The chemical problem at this site was to cover nonpolar side chains without stranding the charged groups and backbone amides among them. The target, a phosphoesterase from Thermoprotei or possibly one domain of it, presented leucine, valine and tyrosine on its strands, next to loops that mixed aromatic rings with arginines and acids. The binder was a 122-residue nanobody, numbered here sequentially along the chain, as is the target. All structures and binding outcomes described here were computed, and none was measured.

Target sequence: MFLTSLYHYFREFKLKVVIVSDSHDNLLNVGKFAAYVTSIGVDLIIHLGDYVSPFTLKKFLSLNVRLLGVFGNNDGDKLLLLKSLGDIGVIYDAPLETDIDGFKTLLLHGFGSRELTEKVVRYLANSSGYDLILYGHTHTYNVEKYGSTVVVNPGTLSGYLAEYPTIAVFDTKDLSISIIDIDSHKVIKNIILK

Starting nanobody sequence: QVQLVESGGGLVQPGGSLRLSCAASGFISGINSMGWYRQAPGKQRELVARFLLGLIKQYADSVKGRFTISGDNAKNTVYLQMNSLKPEDTAVYYCNAASSPSGWRDDDEDYWGQGTQVTVSS

Predicted starting complex, target first:
Amino acid sequence: MFLTSLYHYFREFKLKVVIVSDSHDNLLNVGKFAAYVTSIGVDLIIHLGDYVSPFTLKKFLSLNVRLLGVFGNNDGDKLLLLKSLGDIGVIYDAPLETDIDGFKTLLLHGFGSRELTEKVVRYLANSSGYDLILYGHTHTYNVEKYGSTVVVNPGTLSGYLAEYPTIAVFDTKDLSISIIDIDSHKVIKNIILK
Amino acid sequence: QVQLVESGGGLVQPGGSLRLSCAASGFISGINSMGWYRQAPGKQRELVARFLLGLIKQYADSVKGRFTISGDNAKNTVYLQMNSLKPEDTAVYYCNAASSPSGWRDDDEDYWGQGTQVTVSS
């Protein structure tokens, strides 16, 4: 057990953020994720929903990396998940507006079908003032630019109904977002913001 | 126990600037958010700016682009830089530290400073 103090509380710039979604209690892939995150060093985990159990959530928190999350449609016992949060994790209902190193960011899970989710995200990207829109639910990774807005779906960590189990890494120092195959550690897709 | 002391308030003309400081002392365990709220006469207290998890910044729509929150780990201090001040910004500004931004845990802890007056008038 470590105690939180203000000595290292603020970290405002040059963040490495890992974005993950739809882990669905796949403990093998959570283990691969944990090893990868440890190897590259990250400041923040963003989890876009469908954890699903407290056991899986506790494994993410055991990395001692700050976790910001939103709930997904398969997170049936939200109170149990909230009771499992430590000092370094918070989970909100989507949508959640936030700011990551000056990037105005919207966190979502999804909206019904895969097709409807992609449609709504596309509408928001074309009409909103966000720099980033992060979403999950579809189990299909996506990184696309719409003018000054970038939409990101990290895909599914579970690998279920997907070609690869994937995550995304956002490095605010070099302004890169990469989709990573968690099995091979290969960059599947990359985009530079701006 | 956490103690929060605000300073930097005052009287300023429209278009002016002020910098608020909130010095924190005591033992801080489980603090998920830290930042600034304000309360104008006859109105409810409202969020102005806060850190979540010490690295994610949130701002009220009414202050975006004009106010900047920052922190200094060595001094255990949170700052609010307020530029382009308007009469509508007149309020008592409170520093807040909270263990849960949502407030749904039984042992949630909220800590508040005494407040500092900001008055914007010509």
């Amino acid at each position: 057990m470590f105690l939180t103090s203000l000595y290292h509380y603020f970290r405002e710039f040059k963040l490495k953020v890992v974005i993950v979604s739809d882990s669905h209690d796949n403990l093998l892939n959570v283990g691969k994720f944990a090893a990868y995150v440890t190897s590259i060093g990250v400041d923040l985990i963003i989890h876009l929903g469908d954890y699903v159990s407290p056991f899986t959530l506790k494994k993410f928190l055991s990395l001692n990396v700050r976790l910001l999350g939103v709930f997904g449609n398969n997170d049936g016992d939200k109170l149990l998940l909230l009771k499992s949060l430590g000092d370094i994790g918070v989970i909100y209902d989507a949508p959640l507006e936030t700011d990551i190193d000056g990037f105005k960011t919207l966190l979502l899970h999804g909206f019904g079908s895969r097709e409807l989710t992609e449609k709504v995200v596309r509408y928001l990207a074309n009409s909103s003032g966000y720099d980033l829109i992060l979403y999950g639910h579809t189990h299909t990774y996506n990184v696309e630019k719409y003018g000054s807005t970038v939409v990101v779906n990290p895909g599914t960590l579970s690998g279920y109904l997907a070609e690869y189990p994937t995550i995304a890494v956002f490095d605010t120092k070099d302004l890169s977002i990469s989709i990573i195959d968690i099995d091979s550690h290969k960059v599947i897709k990359n985009i530079i913001l701006k | 126990q956490v103690q929060l002391v605000e300073s930097g308030g005052g009287l300023v003309q429209p278009g002016g600037s002020l910098r608020l400081s909130c010095a924190a002392s005591g033992f801080i365990s489980g603090i998920n958010s830290m930042g600034w709220y304000r309360q104008a006469p006859g109105k409810q207290r409202e969020l102005v700016a806060r850190f979540l998890l010490g690295l994610i910044k949130q701002y009220a729509d009414s202050v975006k682009g004009r106010f900047t929150i920052s922190g200094d780990n060595a001094k255990n201090t949170v700052y609010l830089q307020m530029n382009s001040l308007k009469p509508e910004d007149t309020a008592v500004y409170y520093c807040n530290a909270a263990s849960s931004p949502s407030g749904w845990r039984d042992d949630d802890e909220d800590y508040w400073g005494q407040g500092t007056q900001v008055t914007v008038s010509s």

In the starting model, the nanobody's CDR2 loop supplied much of the interface. Its L52, L53, L55 and I56 lay across target L44, L68, V90 and Y92 and neighboring residues, while its F51 rested on target F10 and its K57 formed a salt bridge with target E12. CDR1 and framework N73 met the target loop around Y9, and CDR3 reached target V90 and the helical L82. Each variant was built on the working design, meaning the best one up to that point, which at first was the starting sequence.

The CDR2 replacements L53->D and L55->R were predicted to make the nanobody bind far worse. Binder L53 had lain against target R66, L68, I88 and V90, with a backbone hydrogen bond to R66, and binder L55 against target R11, L44 and R66. The variant had no reliable pose. Burying an acid among nonpolar groups and bringing an arginine up to other arginines could both be costly, but their effects could not be separated.

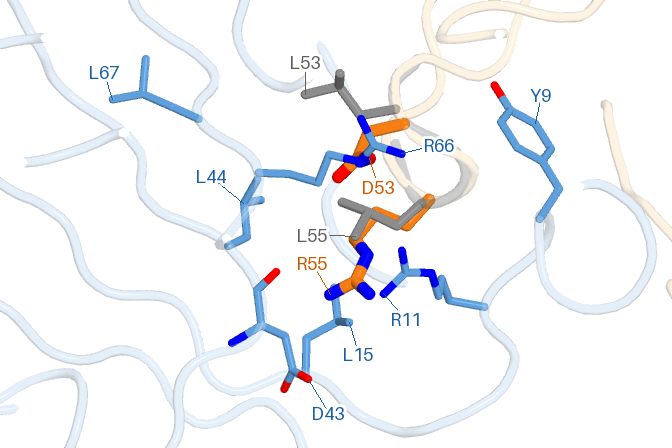
Binder L53->D and L55->R near target R11, L44, R66 and L67, with old side chains in gray, new ones in orange and target residues in blue. These views use one predicted model apiece and draw its polar contacts as dashes; a bond that most other predictions lack is treated as absent in the text.

Relative to the working design, L55->P alone left the predicted interaction about as strong, and it was not kept. Proline touched target L15 in place of R11, L44 and R66. Binder G54 lost its backbone hydrogen bond with target R11 and binder L53 left target I88, while binder I56 and R105 reached target I100 and G86, respectively. A compact nonpolar residue seemed acceptable here, with gains offsetting losses.

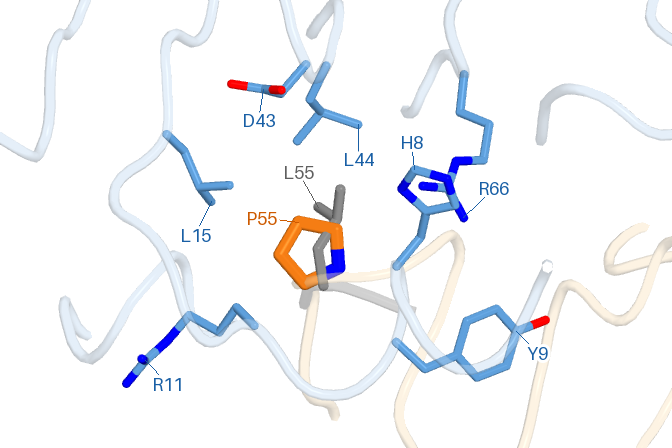
Binder L55->P near target R11, L15, L44 and R66.

The variant carrying G30->E and S33->G in CDR1 roughly matched the working design in modelled binding and was set aside. Binder G30 had only grazed target T4 and D87, and binder S33 target Y9. Neither new residue held a steady contact, the pose shifted, and binder N73 lost its hydrogen bond to the target Y9 backbone. Both positions appeared peripheral in this pose.

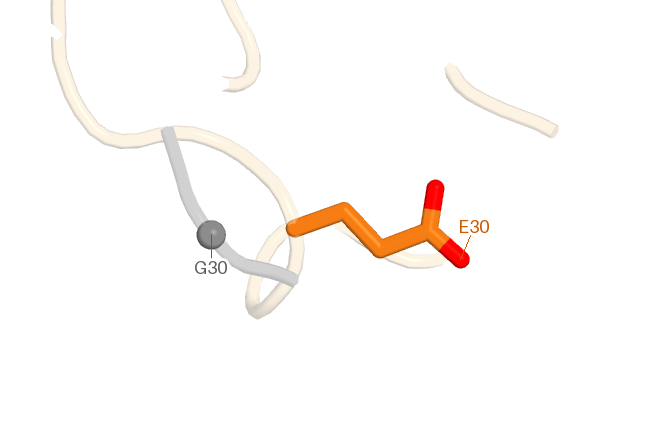
Binder G30->E, with the old binder laid onto the new pose and no target residue close enough to be drawn.

Together, N32->S in CDR1 and L55->F in CDR2 made the nanobody a worse predicted binder. Binder N32 had rested on target V90 and bonded to target Y9 through its backbone, while L55 had occupied the space by target R11, L44 and R66. No dependable pose emerged. Serine may have covered V90 less well, or the phenyl ring may have been too large.

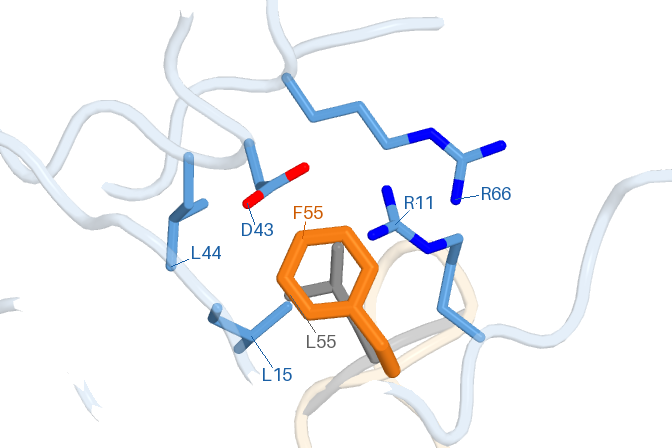
Binder L55->F near target R11, L44 and R66.

Compared with the working design, S100->E in CDR3 strengthened the predicted interaction, and this variant took its place. The serine had made no lasting contact, whereas the glutamate hydrogen-bonded to target Y92, plausibly because its longer side chain could bring an acceptor to the tyrosine. Binder F27, L52 and P101 also gained contact with target T4, V90 and L82, respectively. Binder I56 left target L44, and binder N73 lost its bond to the Y9 backbone.

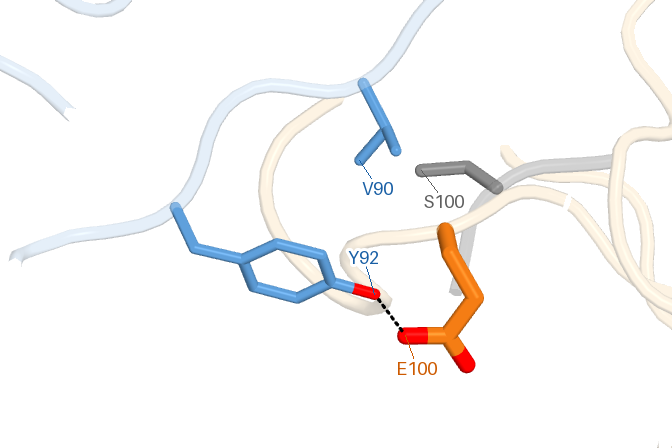
Binder S100->E near target V90 and Y92.

With F27->N in CDR1 and I56->R in CDR2, the nanobody fell far short of the working design in predicted binding. Binder F27 had leaned on target T4 and binder I56 on target L68, and the variant could not be placed with confidence. Both replacements exchanged a nonpolar contact for a polar group. A charge against L68 was a plausible liability, though it was not tested alone.

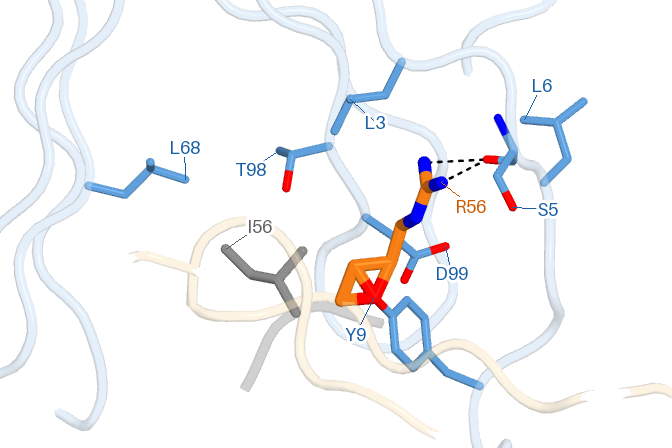
Binder I56->R near target Y9, L68, T98 and D99.

The single replacement L55->Y was predicted to make binding far worse. The leucine's fit against target R11, L44 and R66 gave way to no trustworthy pose at all. Since proline had been tolerated, and the phenylalanine and arginine variants had also lost ground, the simplest inference was that this position had little room for a large side chain.

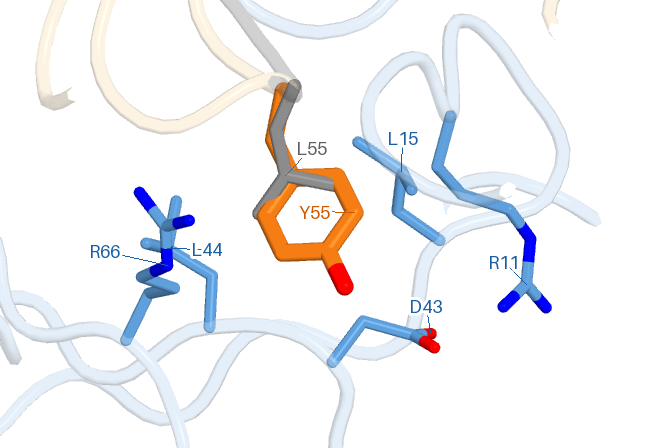
Binder L55->Y near target R11, L15, L44 and R66.

Against the working design, N32->W in CDR1 with L52->S in CDR2 made the computed interaction much weaker. Binder N32 had provided a backbone hydrogen bond to target Y9, and binder L52 had covered target V90 and Y92. The model found no convincing arrangement for the variant. Crowding by tryptophan or the loss of nonpolar cover with serine could each account for that.

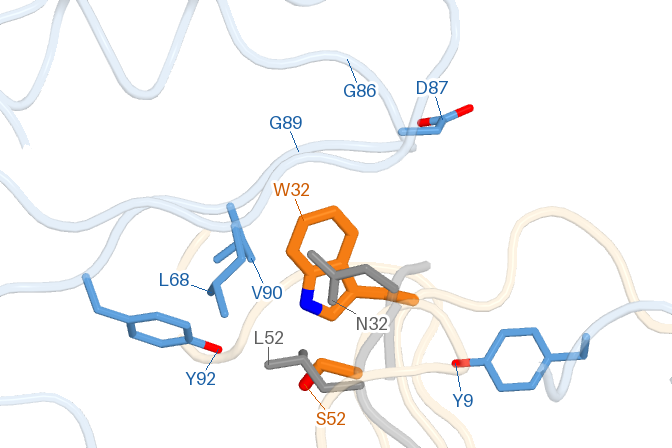
Binder N32->W and L52->S near target Y9, V90 and Y92.

The variant carrying only L53->S underperformed the working design by a wide margin in predicted binding. This CDR2 leucine had nestled among target R66, L68, I88, G89 and V90, and with serine the pose became uncertain. Serine could in principle still form the backbone hydrogen bond to R66, so the loss pointed to the leucine side chain as a nonpolar anchor. That reading also fit the earlier variant with aspartate here.

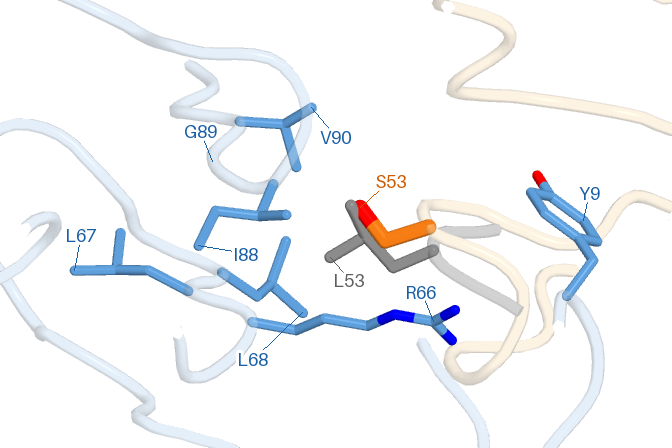
Binder L53->S near target R66, L68, I88 and V90.

Combining N32->Y in CDR1 with F51->L in CDR2 made the nanobody bind far worse in the model. Binder N32 had bonded to target Y9 through its backbone, and binder F51 had lain against target F10 and E12. No credible pose remained. Leucine may have been a poor substitute for a ring beside F10, or tyrosine too bulky at position 32. Every replacement of N32 came with a second change, so its own role stayed unresolved.

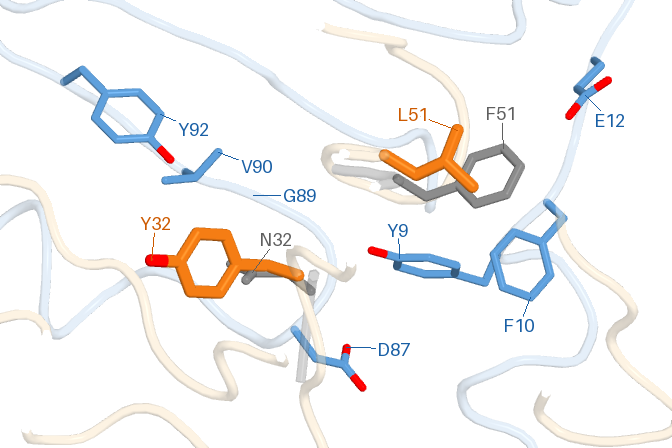
Binder N32->Y and F51->L near target Y9, F10, E12 and V90.

Relative to the working design, F27->L in CDR1 made the predicted interaction neither stronger nor weaker, and phenylalanine stayed. Leucine merely brushed target Y7, where the ring had rested on target T4. Binder I28 and N76 lost touch with target L6, and binder N73 with target Y7. These contacts near the target's N-terminus seemed to contribute little.

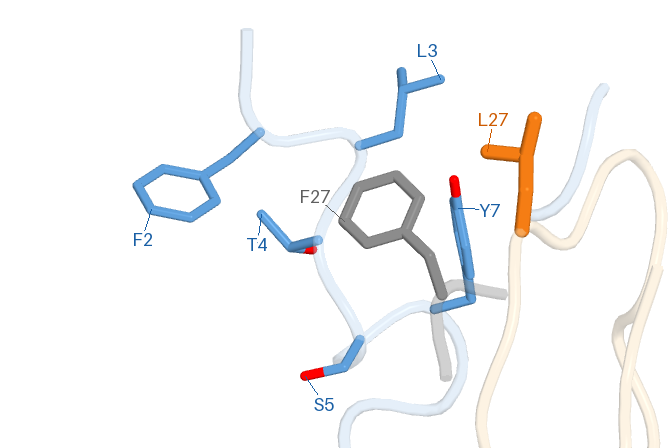
Binder F27->L near target F2, T4 and Y7.

The nanobody carrying I31->F in CDR1 and P101->R in CDR3 outperformed the working design in predicted binding and succeeded it. Binder residue 31 only skimmed target Y9 and D87, before and after. Arginine lay against the helical target L85, whereas proline had touched target L82, V90 and Y92. Binder S102 gained contact with L82 and a hydrogen bond to the target I91 backbone, and binder N73 recovered its bond to Y9. Binder F27, I28 and L53 lost their contacts with target T4, L6 and G89, respectively. Removing proline may have let CDR3 settle along the strand, but neither replacement was isolated.

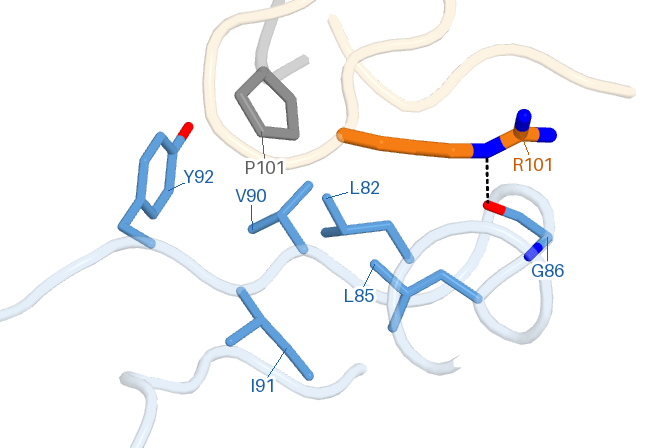
Binder P101->R near target L82, L85, G86 and Y92.

The pair L52->T in CDR2 and R101->Q in CDR3 was predicted to make the nanobody bind much worse. Threonine scarcely reached target V90 and Y92, which the leucine had covered, and glutamine traded the arginine's contact with target L85 for a hydrogen bond to the target G86 backbone. The pose shifted, bringing binder L55 to target L68 and T98 and binder I56 to target Y92, while binder N32, S33 and M34 lost their hold on target Y9. As in the serine variant, a small polar residue at position 52 was a reasonable suspect, though an unproven one.

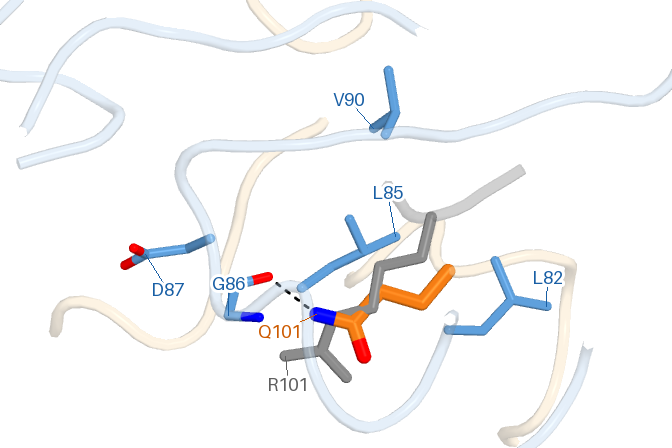
Binder R101->Q near target L82, L85, G86 and D87.

Compared with the working design, I56->N in CDR2 with the reversion R101->P greatly weakened the modelled interaction. Asparagine still met target L68, as isoleucine had, and proline moved from the arginine's place on target L85 to target V90. In the shifted pose, binder I28 reached target Y9 and F10, and the binder F31 backbone bonded to Y9, which binder residues 32 to 34 released. Proline had been compatible with earlier working designs, so an amide against L68 may have added to the cost of giving up arginine.

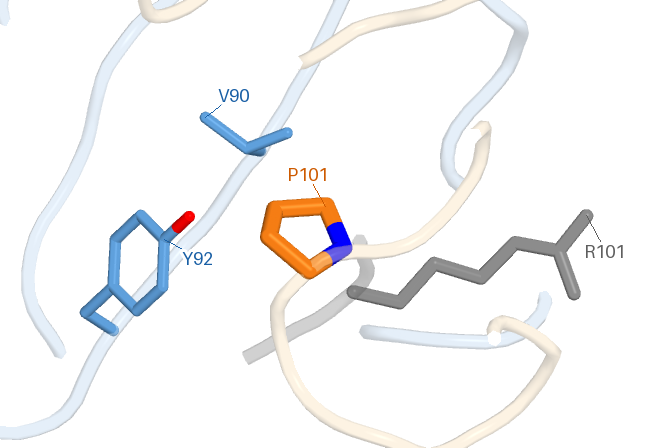
Binder R101->P near target V90 and Y92, with the old binder laid onto the new pose.

The variant with the reversion F31->I in CDR1 and I56->V in CDR2 surpassed the working design in predicted binding and was carried forward. Binder I31 made a backbone hydrogen bond to target Y9, which the phenylalanine had hardly touched, and binder residues 32 to 34 gave up their contacts with that tyrosine. Valine sat against target T98 and I100 instead of L68. Binder N32 gained target V90, and binder L53 gained target L67 and V90. A smaller but still nonpolar residue at position 56 may have let CDR2 seat more closely, although the credit could not be divided.

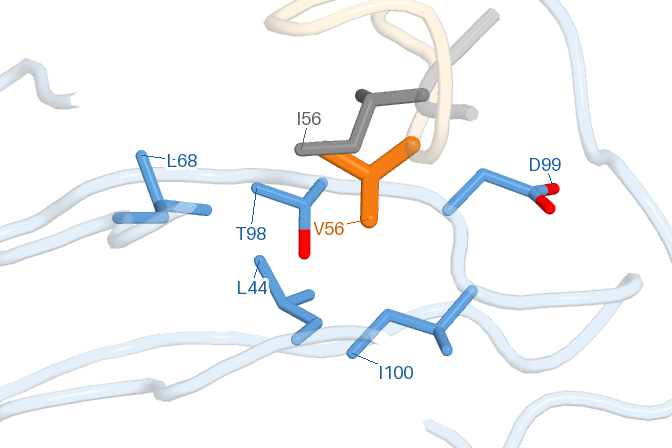
Binder I56->V near target L44, L68, T98 and I100.

Introducing L52->I in CDR2 and S102->G in CDR3 made the nanobody a better predicted binder, and both were kept. Isoleucine preserved the leucine's contact with target Y92. Serine had by then only grazed target L82, whereas glycine formed a backbone-to-backbone hydrogen bond with target I91, perhaps helped by its conformational freedom. Binder V56 reached target L68, binder E100 lay against Y92, and binder R101 bonded to the target G86 backbone while losing a salt bridge with target D87. Binder N32 left target V90, and binder L53 left target L67. The gain belonged to the pair.

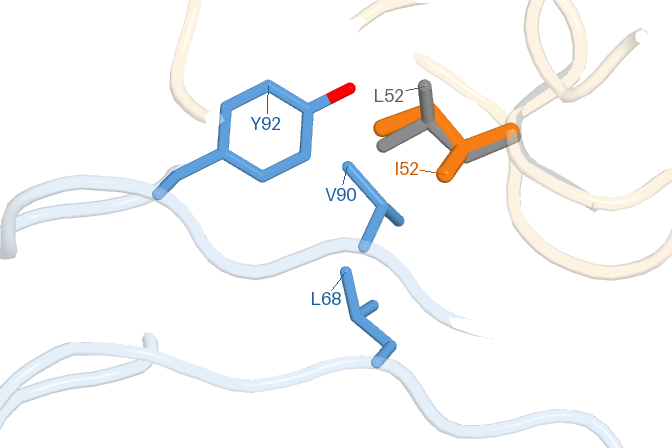
Binder L52->I near target L68, V90 and Y92.

That variant was the best overall. It differed from the start by L52->I, I56->V, S100->E, P101->R and S102->G, had a confidently modelled interface, and was predicted to bind far better than the starting nanobody.

Final nanobody sequence: QVQLVESGGGLVQPGGSLRLSCAASGFISGINSMGWYRQAPGKQRELVARFILGLVKQYADSVKGRFTISGDNAKNTVYLQMNSLKPEDTAVYYCNAASERGGWRDDDEDYWGQGTQVTVSS

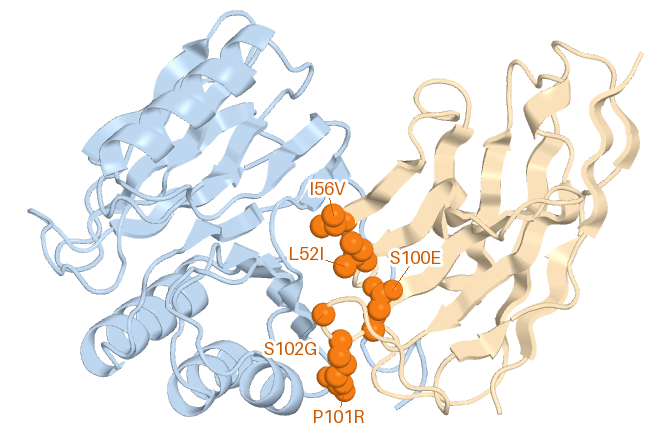
The whole final complex, with the target in pale blue, the binder in pale orange and the side chains that differ from the start as orange spheres.

For this target, the predictions favored a nonpolar CDR2 of modest bulk. The clearest requirements were leucine at binder position 53, among target R66, L68, I88 and V90, and a compact residue such as leucine or proline at binder position 55. Paired replacements suggested leucine or isoleucine at binder position 52 against target Y92, valine or isoleucine at 56 near target L68, and retention of binder F51 beside target F10.

Around that core, the predictions favored polar contacts from CDR3. Glutamate at binder position 100, bonding to target Y92, was the only gain traced to a single replacement. Binder R101 and G102, bonding to the backbone of target G86 and I91, arrived in improved pairs. The binder K57 salt bridge with target E12 and the binder N73 bonds to the backbone of target Y9 and F10 were present at both start and finish but were never probed directly, nor was the potentially repulsive approach of binder D61 to target E97. Binder positions 27, 30 and 33 tolerated some change without benefit. The predictions argued against polar or charged residues at binder position 53 and large side chains at 55 and, less conclusively, against polar residues at 52 and 56 and bulky rings at 32.